Nanobody mutants against glycine cleavage system H protein

Target, the glycine cleavage system H protein of Nostoc sp.: MSSFEYPQDLRYLDTHEYVRLDGEIATIGITEFAVDQLGDVVFLELPDIGDLLTKGDTFGSIESVKAVENLNAPITGTVVERNEILVESPEAVADDPYGEGWFLKVRVNDPDEVNDALTADEYRAEVEGE

Starting nanobody: QVQLQESGGGLVQPGSSLRLSCAASGFTFSDYIMHWVRQAPGKGPEWVSIIGPDPRRKNYATSVKGRFSISRDNPSKTLYLQMNSLRPEDSAVYYCARVILQEGPHYKLRVMDYRGQGTQVTVSS

Co-folded model of the target and the binder:
Amino acid sequence: MSSFEYPQDLRYLDTHEYVRLDGEIATIGITEFAVDQLGDVVFLELPDIGDLLTKGDTFGSIESVKAVENLNAPITGTVVERNEILVESPEAVADDPYGEGWFLKVRVNDPDEVNDALTADEYRAEVEGE
Amino acid sequence: QVQLQESGGGLVQPGSSLRLSCAASGFTFSDYIMHWVRQAPGKGPEWVSIIGPDPRRKNYATSVKGRFSISRDNPSKTLYLQMNSLRPEDSAVYYCARVILQEGPHYKLRVMDYRGQGTQVTVSS
């Protein structure tokens, strides 16, 4: 049984998206646990720069050989960066999900929205408490 | 009835090319994601390539990237796999499959729906 990392500087959704807030900019991706569950990722669909994300809404999709899932927005804001390298080579998310495997950078409308998301300890309890 | 029939395999030398075909019937071919998978003796199935209903959405296993090319012709309901620069480790029975979605415990699961007998590819000097 592998031990997954749950960086303490992130907030998490129970749908496995993470958010790292640095001032007005949020970095969004998926957790190491999610990557493990998906397996070989083959497609990643993300919004364009300038698109609005609304907390709780689907913003994209991720597809692997064995699974497909929607990506849910942890915060509300405007996309300011999109990881084009990852969109072209989505399997690379497995190499570094919390670093080079980021999906979007978003200028947040209200930074306090991240407080609704799970802490690392809460997320770990959700995915490992079963 | 859903039918998939693979063809185009053979015995070839290393470095050769082959083109596999998969003829589909009994379902709306253009609506489905399609896969090529292969199975060598004593091994489990290994995914090779995937192509979406939009043929521009495609990807490959790292072991075949740059050598294999997947395509589909939706009007003729045919899936293709062009295999170039073949190696002995590519030897396997090759199957096409359509992808069925099922509910899973964490994500929706993709189940590969095999119907054909496969086509044998043997790469030997």

The site centres on target strand residues V42 and F43 and the stretch from E63 to E69. The binder's W47, I50, R57 and N59 gather around V42 and F43, while its CDR3 lies along the other stretch. Target glutamates E45, E63 and E91 pair with basic binder residues.

All structures and outcomes here are computed predictions, and none is a measurement. Residues are numbered sequentially along each chain, with no antibody scheme. The starting nanobody is the first running best.

1. Carrying K108Y in the binder's CDR3, the modelled complex appears less stable than the running best. K108 hydrogen bonds to target V68, backbone to backbone. Tyrosine could in principle keep that bond, but the mutant has no reliable pose, so the contacts leave the loss unexplained. K108 stays.

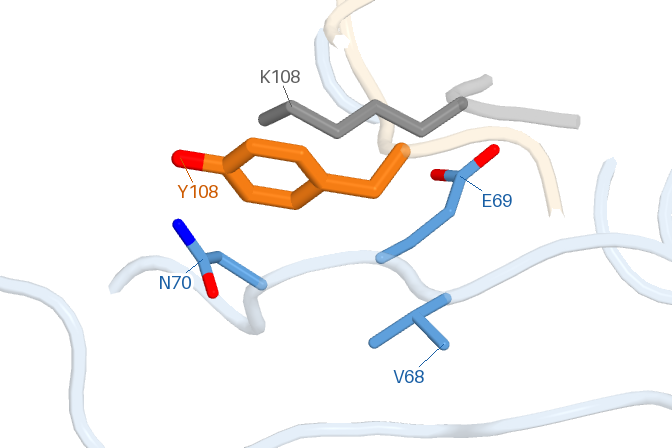
K108Y near target V68, E69 and N70, with the old side chain gray, the new one orange and target residues blue. Dashes in these pictures mark polar contacts in a single prediction; the text follows the consensus of the predictions, so the two can differ.

2. The CDR2 mutation N59W weakens predicted binding. N59 rests against target V42 and hydrogen bonds to its backbone, whereas the tryptophan mutant cannot be placed with confidence. A bulky ring probably cannot reproduce the small amide's close polar fit, and the mutation is dropped.

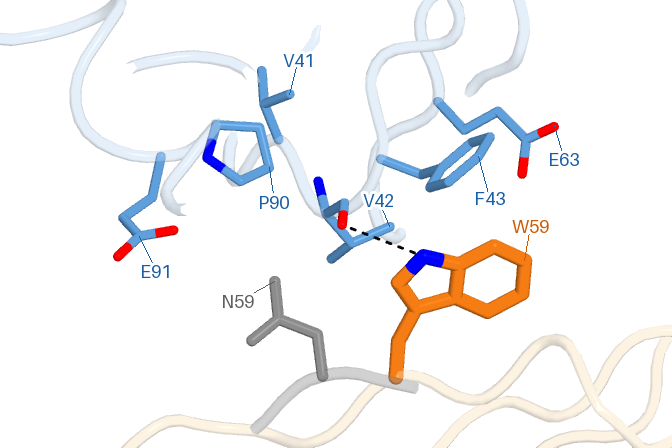
N59W with target V41, V42, F43, E63, P90 and E91.

3. The binder is altered by V99D in CDR3, and its predicted grip tightens. Neither residue steadily touches the target. Elsewhere, binder N59 gains a hydrogen bond to target E91, binder W47 loses its bond to target D40, and binder R110 stops packing against target E63 while keeping their salt bridge. The benefit may be indirect, through the shape of CDR3. V99D joins the running best.

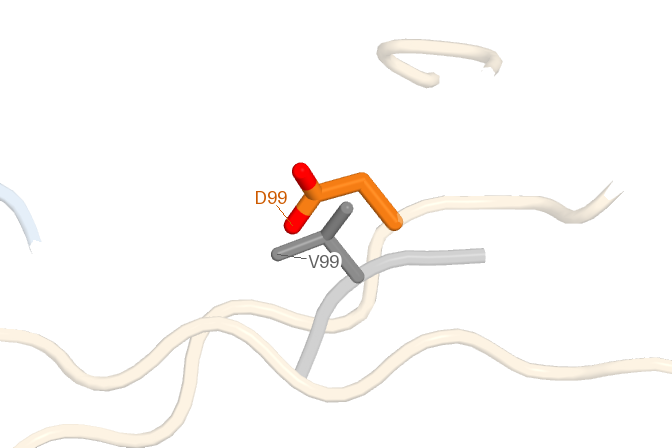
V99D, with no target residue close enough to draw.

4. Versus the running best, which now contains D99, K108Y is predicted to bind far worse. Lysine again makes the backbone bond to target V68, and the tyrosine mutant again lacks a dependable pose. D99 does not make this substitution acceptable, so K108 remains.

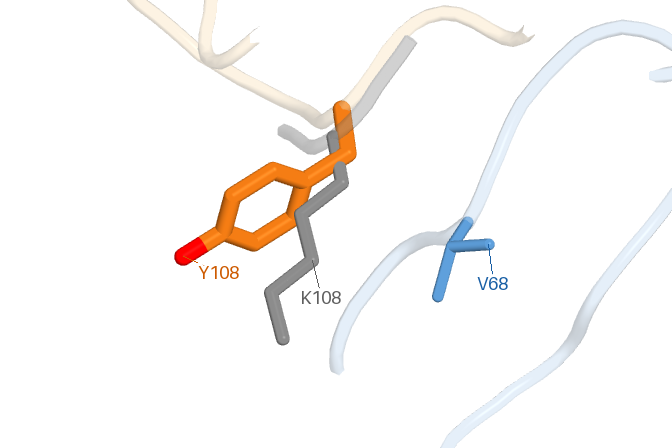
K108Y beside target V68.

5. With I50W in CDR2 and R110I in CDR3, the modelled mutant seems to bind far less strongly. I50 lies against target V42 and F43. Binder R110 forms a salt bridge with target E63, packs against V65 and K66, and hydrogen bonds to the backbones of S64 and K66. The mutant's placement is uncertain; crowding by tryptophan, loss of the arginine's charge, or both could be responsible. Neither mutation is kept.

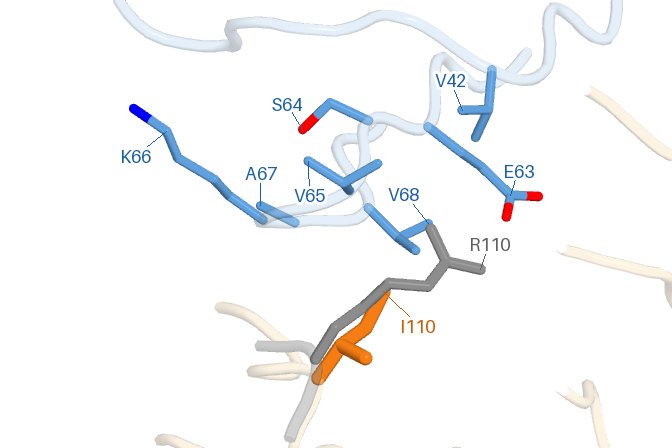
R110I laid onto the earlier pose, with target V42 and E63 through V68.

6. With E103P in CDR3, the predicted interaction is essentially undisturbed. Neither glutamate nor proline holds a lasting contact with the target, and the loop appears to tolerate both the lost charge and a stiffer backbone. The running best keeps E103.

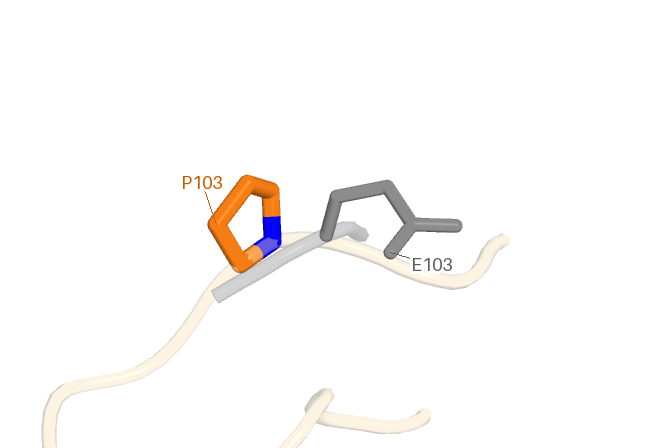
E103P, with the old binder laid onto the new pose and no target residue near enough to draw.

7. Carrying N59M, K108E and R110Y, the computed complex appears far less stable, and all three are discarded. No trustworthy pose emerges. Methionine lacks the amide that bonds to target V42 and E91, tyrosine cannot form the salt bridge to target E63, and glutamate brings negative charge toward an acidic site. Any of these could contribute.

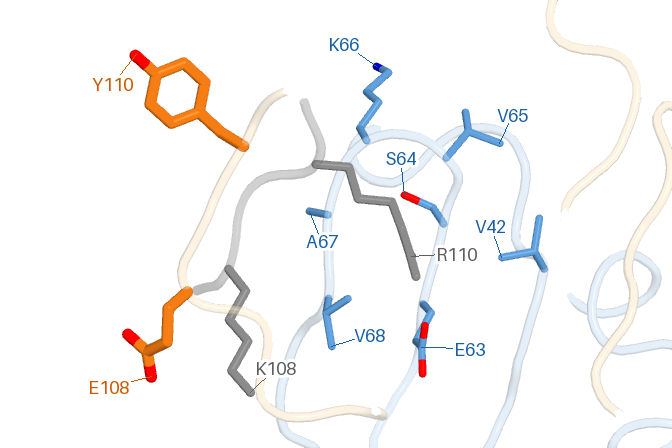
R110Y and K108E laid onto the earlier pose, with target V42 and E63 through V68.

8. The CDR2 mutation G52A, together with E103P and K108Y in CDR3, strengthens predicted binding. Positions 52 and 103 have no steady target contact before or after, and Y108 keeps the backbone bond to target V68. Alone, K108Y loses and E103P is neutral, so context evidently matters, perhaps through loop shape. G52A is not tested alone and cannot take the credit. All three carry forward.

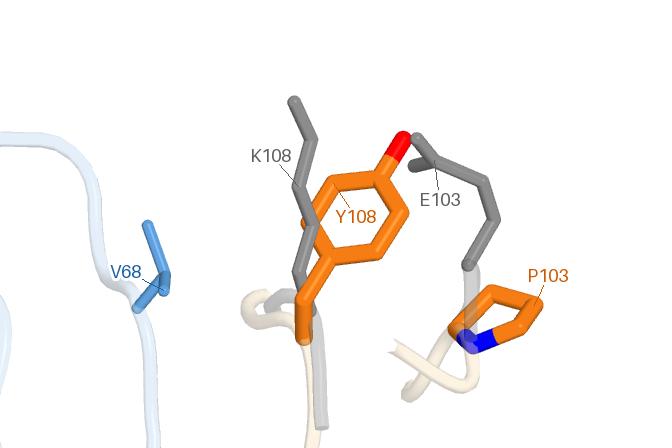
K108Y and E103P, with target V68.

9. The binder is altered by I50M, and its predicted grip loosens greatly. Isoleucine sits against target V42 and F43, while the methionine mutant finds no convincing pose. Both are hydrophobic, which suggests that this patch needs the compact, branched shape as well. I50 stays.

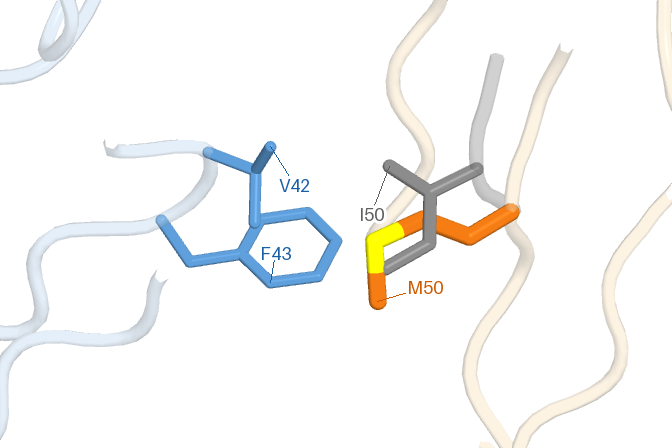
I50M with target V42 and F43.

10. Versus the running best, the mutant with I33Y in CDR1 and Y108Q and R110A in CDR3 is expected to bind far worse. Binder I33 only grazes target E63, and binder Y108 bonds through its backbone. Alanine removes the side chain that engages target E63 and S64, making it a plausible cause, but the mutations are not separated and the new contacts are unknown. None is retained.

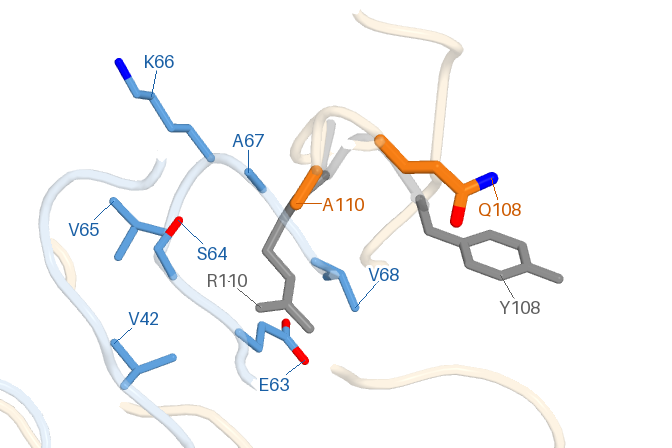
R110A and Y108Q with target V42 and E63 through V68.

11. The CDR2 mutant R57T seems, as modelled, to bind far less strongly. R57 lies against target F43 and forms salt bridges with E45 and E63. The mutant has no settled pose, probably because short, neutral threonine supplies neither the reach nor the charge. R57 is kept.

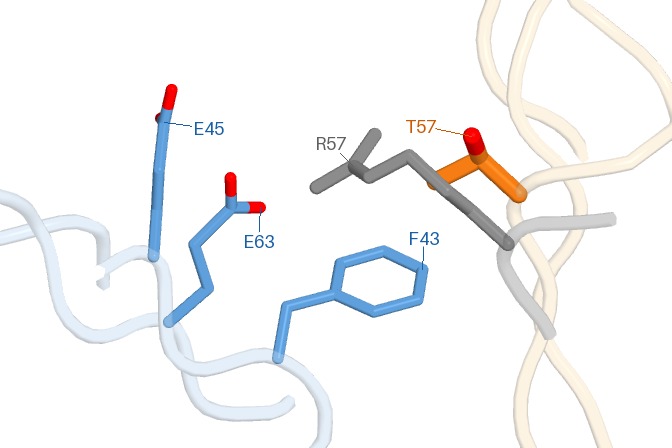
R57T with target F43, E45 and E63.

12. Due to R57Q, the predicted interaction is severely undermined. Glutamine is longer than threonine and can hydrogen bond, yet this mutant cannot be placed reliably either. Together the two results point to the charge pairing with target E45 and E63, although arginine's length may also matter. The running best is unchanged.

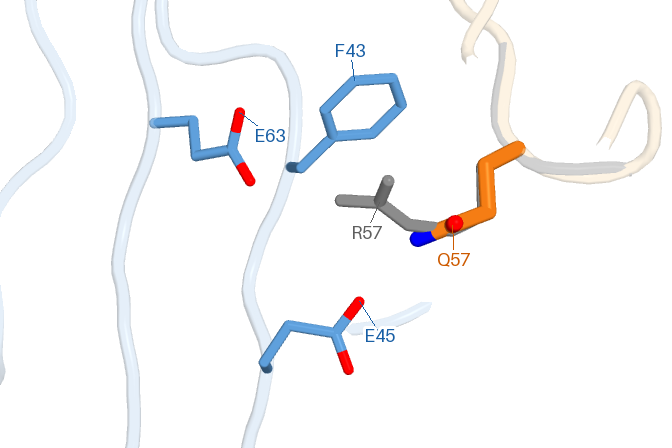
R57Q laid onto the earlier pose, with target F43, E45 and E63.

13. Carrying N59L and R110G, the modelled complex appears far less stable. Leucine is close to asparagine in size but lacks its polar group for target V42 and E91. Glycine leaves nothing to pair with target E63 and may make CDR3 more flexible. The pose is doubtful and the two effects cannot be separated. Both mutations are dropped.

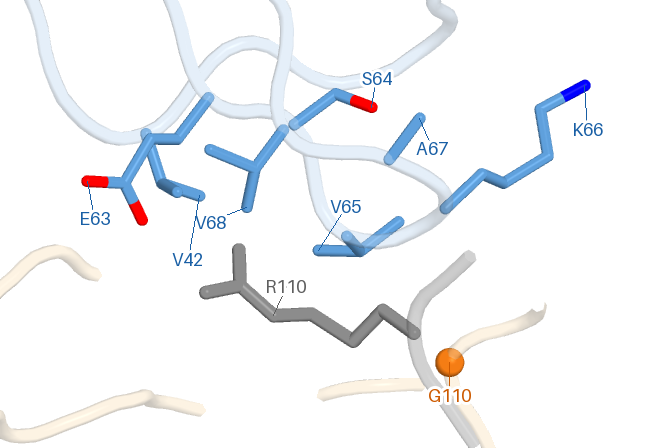
R110G laid onto the earlier pose, with target V42 and E63 through V68.

14. The CDR3 mutation Q102I strengthens predicted binding and enters the running best. Neither side chain is in steady contact with the target, so the contacts do not explain the gain. A branched residue might steady the loop next to binder L101, which rests on target V68.

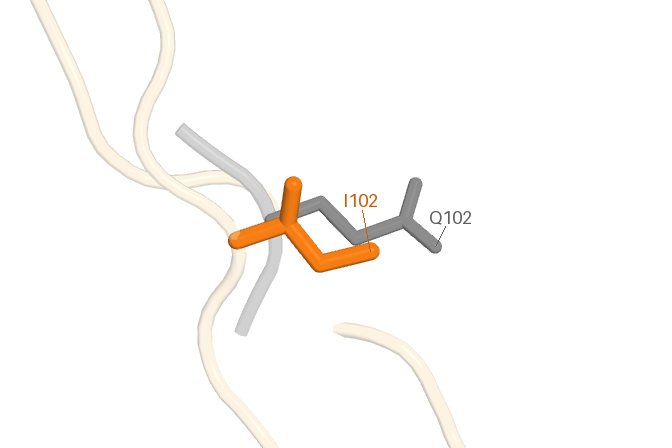
Q102I, with no target residue within drawing range.

15. The binder is altered by I50F, and its computed grip loosens sharply. Isoleucine's fit against target V42 and F43 gives way to an uncertain pose. As with methionine, and with tryptophan in combination, the likely problem is a side chain too long or broad for the space. I50 remains.

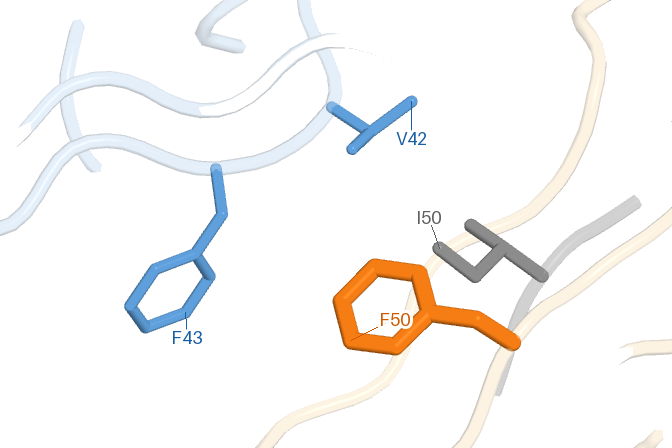
I50F with target V42 and F43.

16. Versus the running best, I33Y in CDR1 with G104Q in CDR3 is predicted to bind better. I33 has no lasting contact at this stage, whereas Y33 packs against target F43. Position 104 makes no steady contact with either residue. Added aromatic packing is a reasonable explanation, but an effect of Q104 on the loop cannot be excluded. Both carry forward.

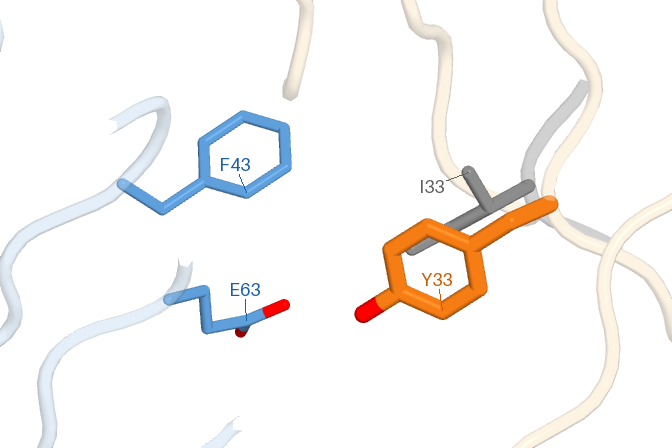
I33Y with target F43 and E63.

17. With Y33F, Y108F and R110E, the mutant seems to bind far less strongly in the prediction, and it has no credible pose. Each phenylalanine keeps the ring and loses only a hydroxyl. Glutamate puts a negative charge where arginine pairs with target E63, so repulsion is a plausible cause, though not an isolated one. All three are set aside.

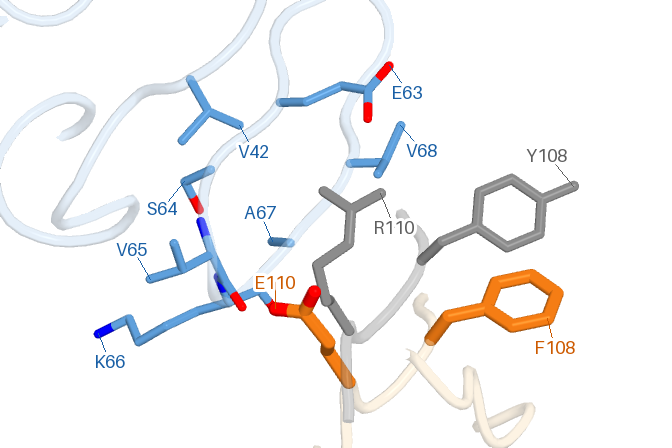
R110E and Y108F laid onto the earlier pose, with target V42 and E63 through V68.

18. Due to R110P, the predicted interaction is greatly undermined, and the mutation is rejected. Proline cannot make arginine's side-chain bonds to target E63 and S64. It also lacks a backbone NH and restricts the chain, which could disrupt the backbone pairing with target K66. With the mutant's placement unresolved, either loss may matter.

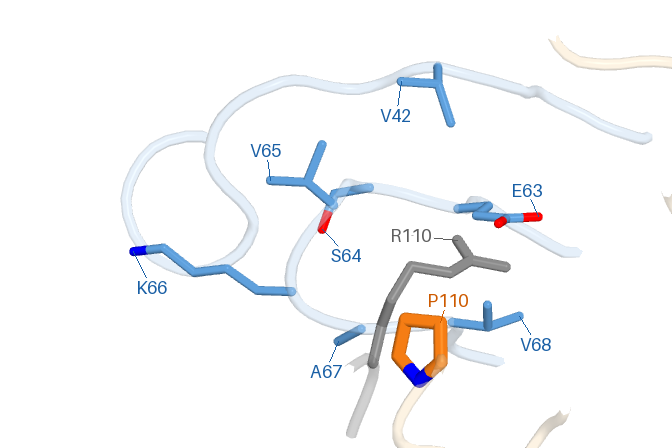
R110P with target V42 and E63 through V68.

The best design overall is mutant 16: QVQLQESGGGLVQPGSSLRLSCAASGFTFSDYYMHWVRQAPGKGPEWVSIIAPDPRRKNYATSVKGRFSISRDNPSKTLYLQMNSLRPEDSAVYYCARDILIPQPHYYLRVMDYRGQGTQVTVSS

It carries I33Y, G52A, V99D, Q102I, E103P, G104Q and K108Y. Its interface is modelled with confidence, and its predicted binding is far better than that of the start.

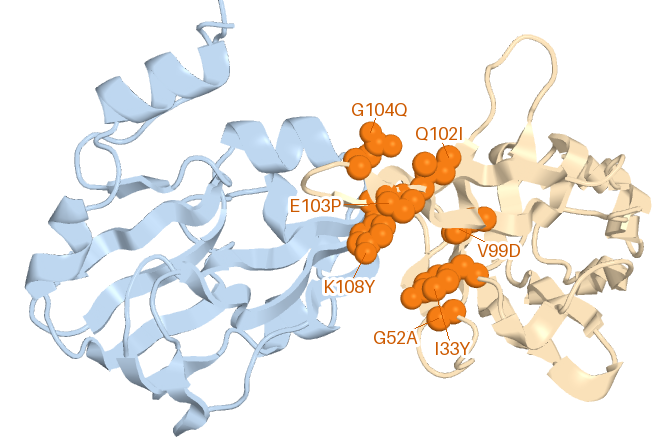
The whole final complex, with the target pale blue, the binder pale orange and side chains that differ from the start as orange spheres.

The predictions favor arginine at binder positions 57 and 110. R57 spans target F43, E45 and E63, and R110 engages target E63 through K66 with both side chain and backbone. Every mutant lacking either arginine fares far worse, although only proline is tested alone at 110.

Around target V42 and F43, they favor a compact, branched isoleucine at binder position 50 and a small, hydrogen-bonding asparagine at 59. Tyrosine at 33 adds packing on target F43, but its gain is seen only alongside G104Q. Binder position 108 holds target V68 through its backbone, and tyrosine is favored there only in the company of A52 and P103.

The remaining contacts come from binder residues that are never varied: W47 on target V42 and V65, K65 with target E91, L101 on target V68, and Y107 on target A67 and E69. Away from direct contact, the predictions prefer D99 and I102 in CDR3. They argue against longer or aromatic side chains at 50, tryptophan at 59, and giving up either positive charge facing target E63.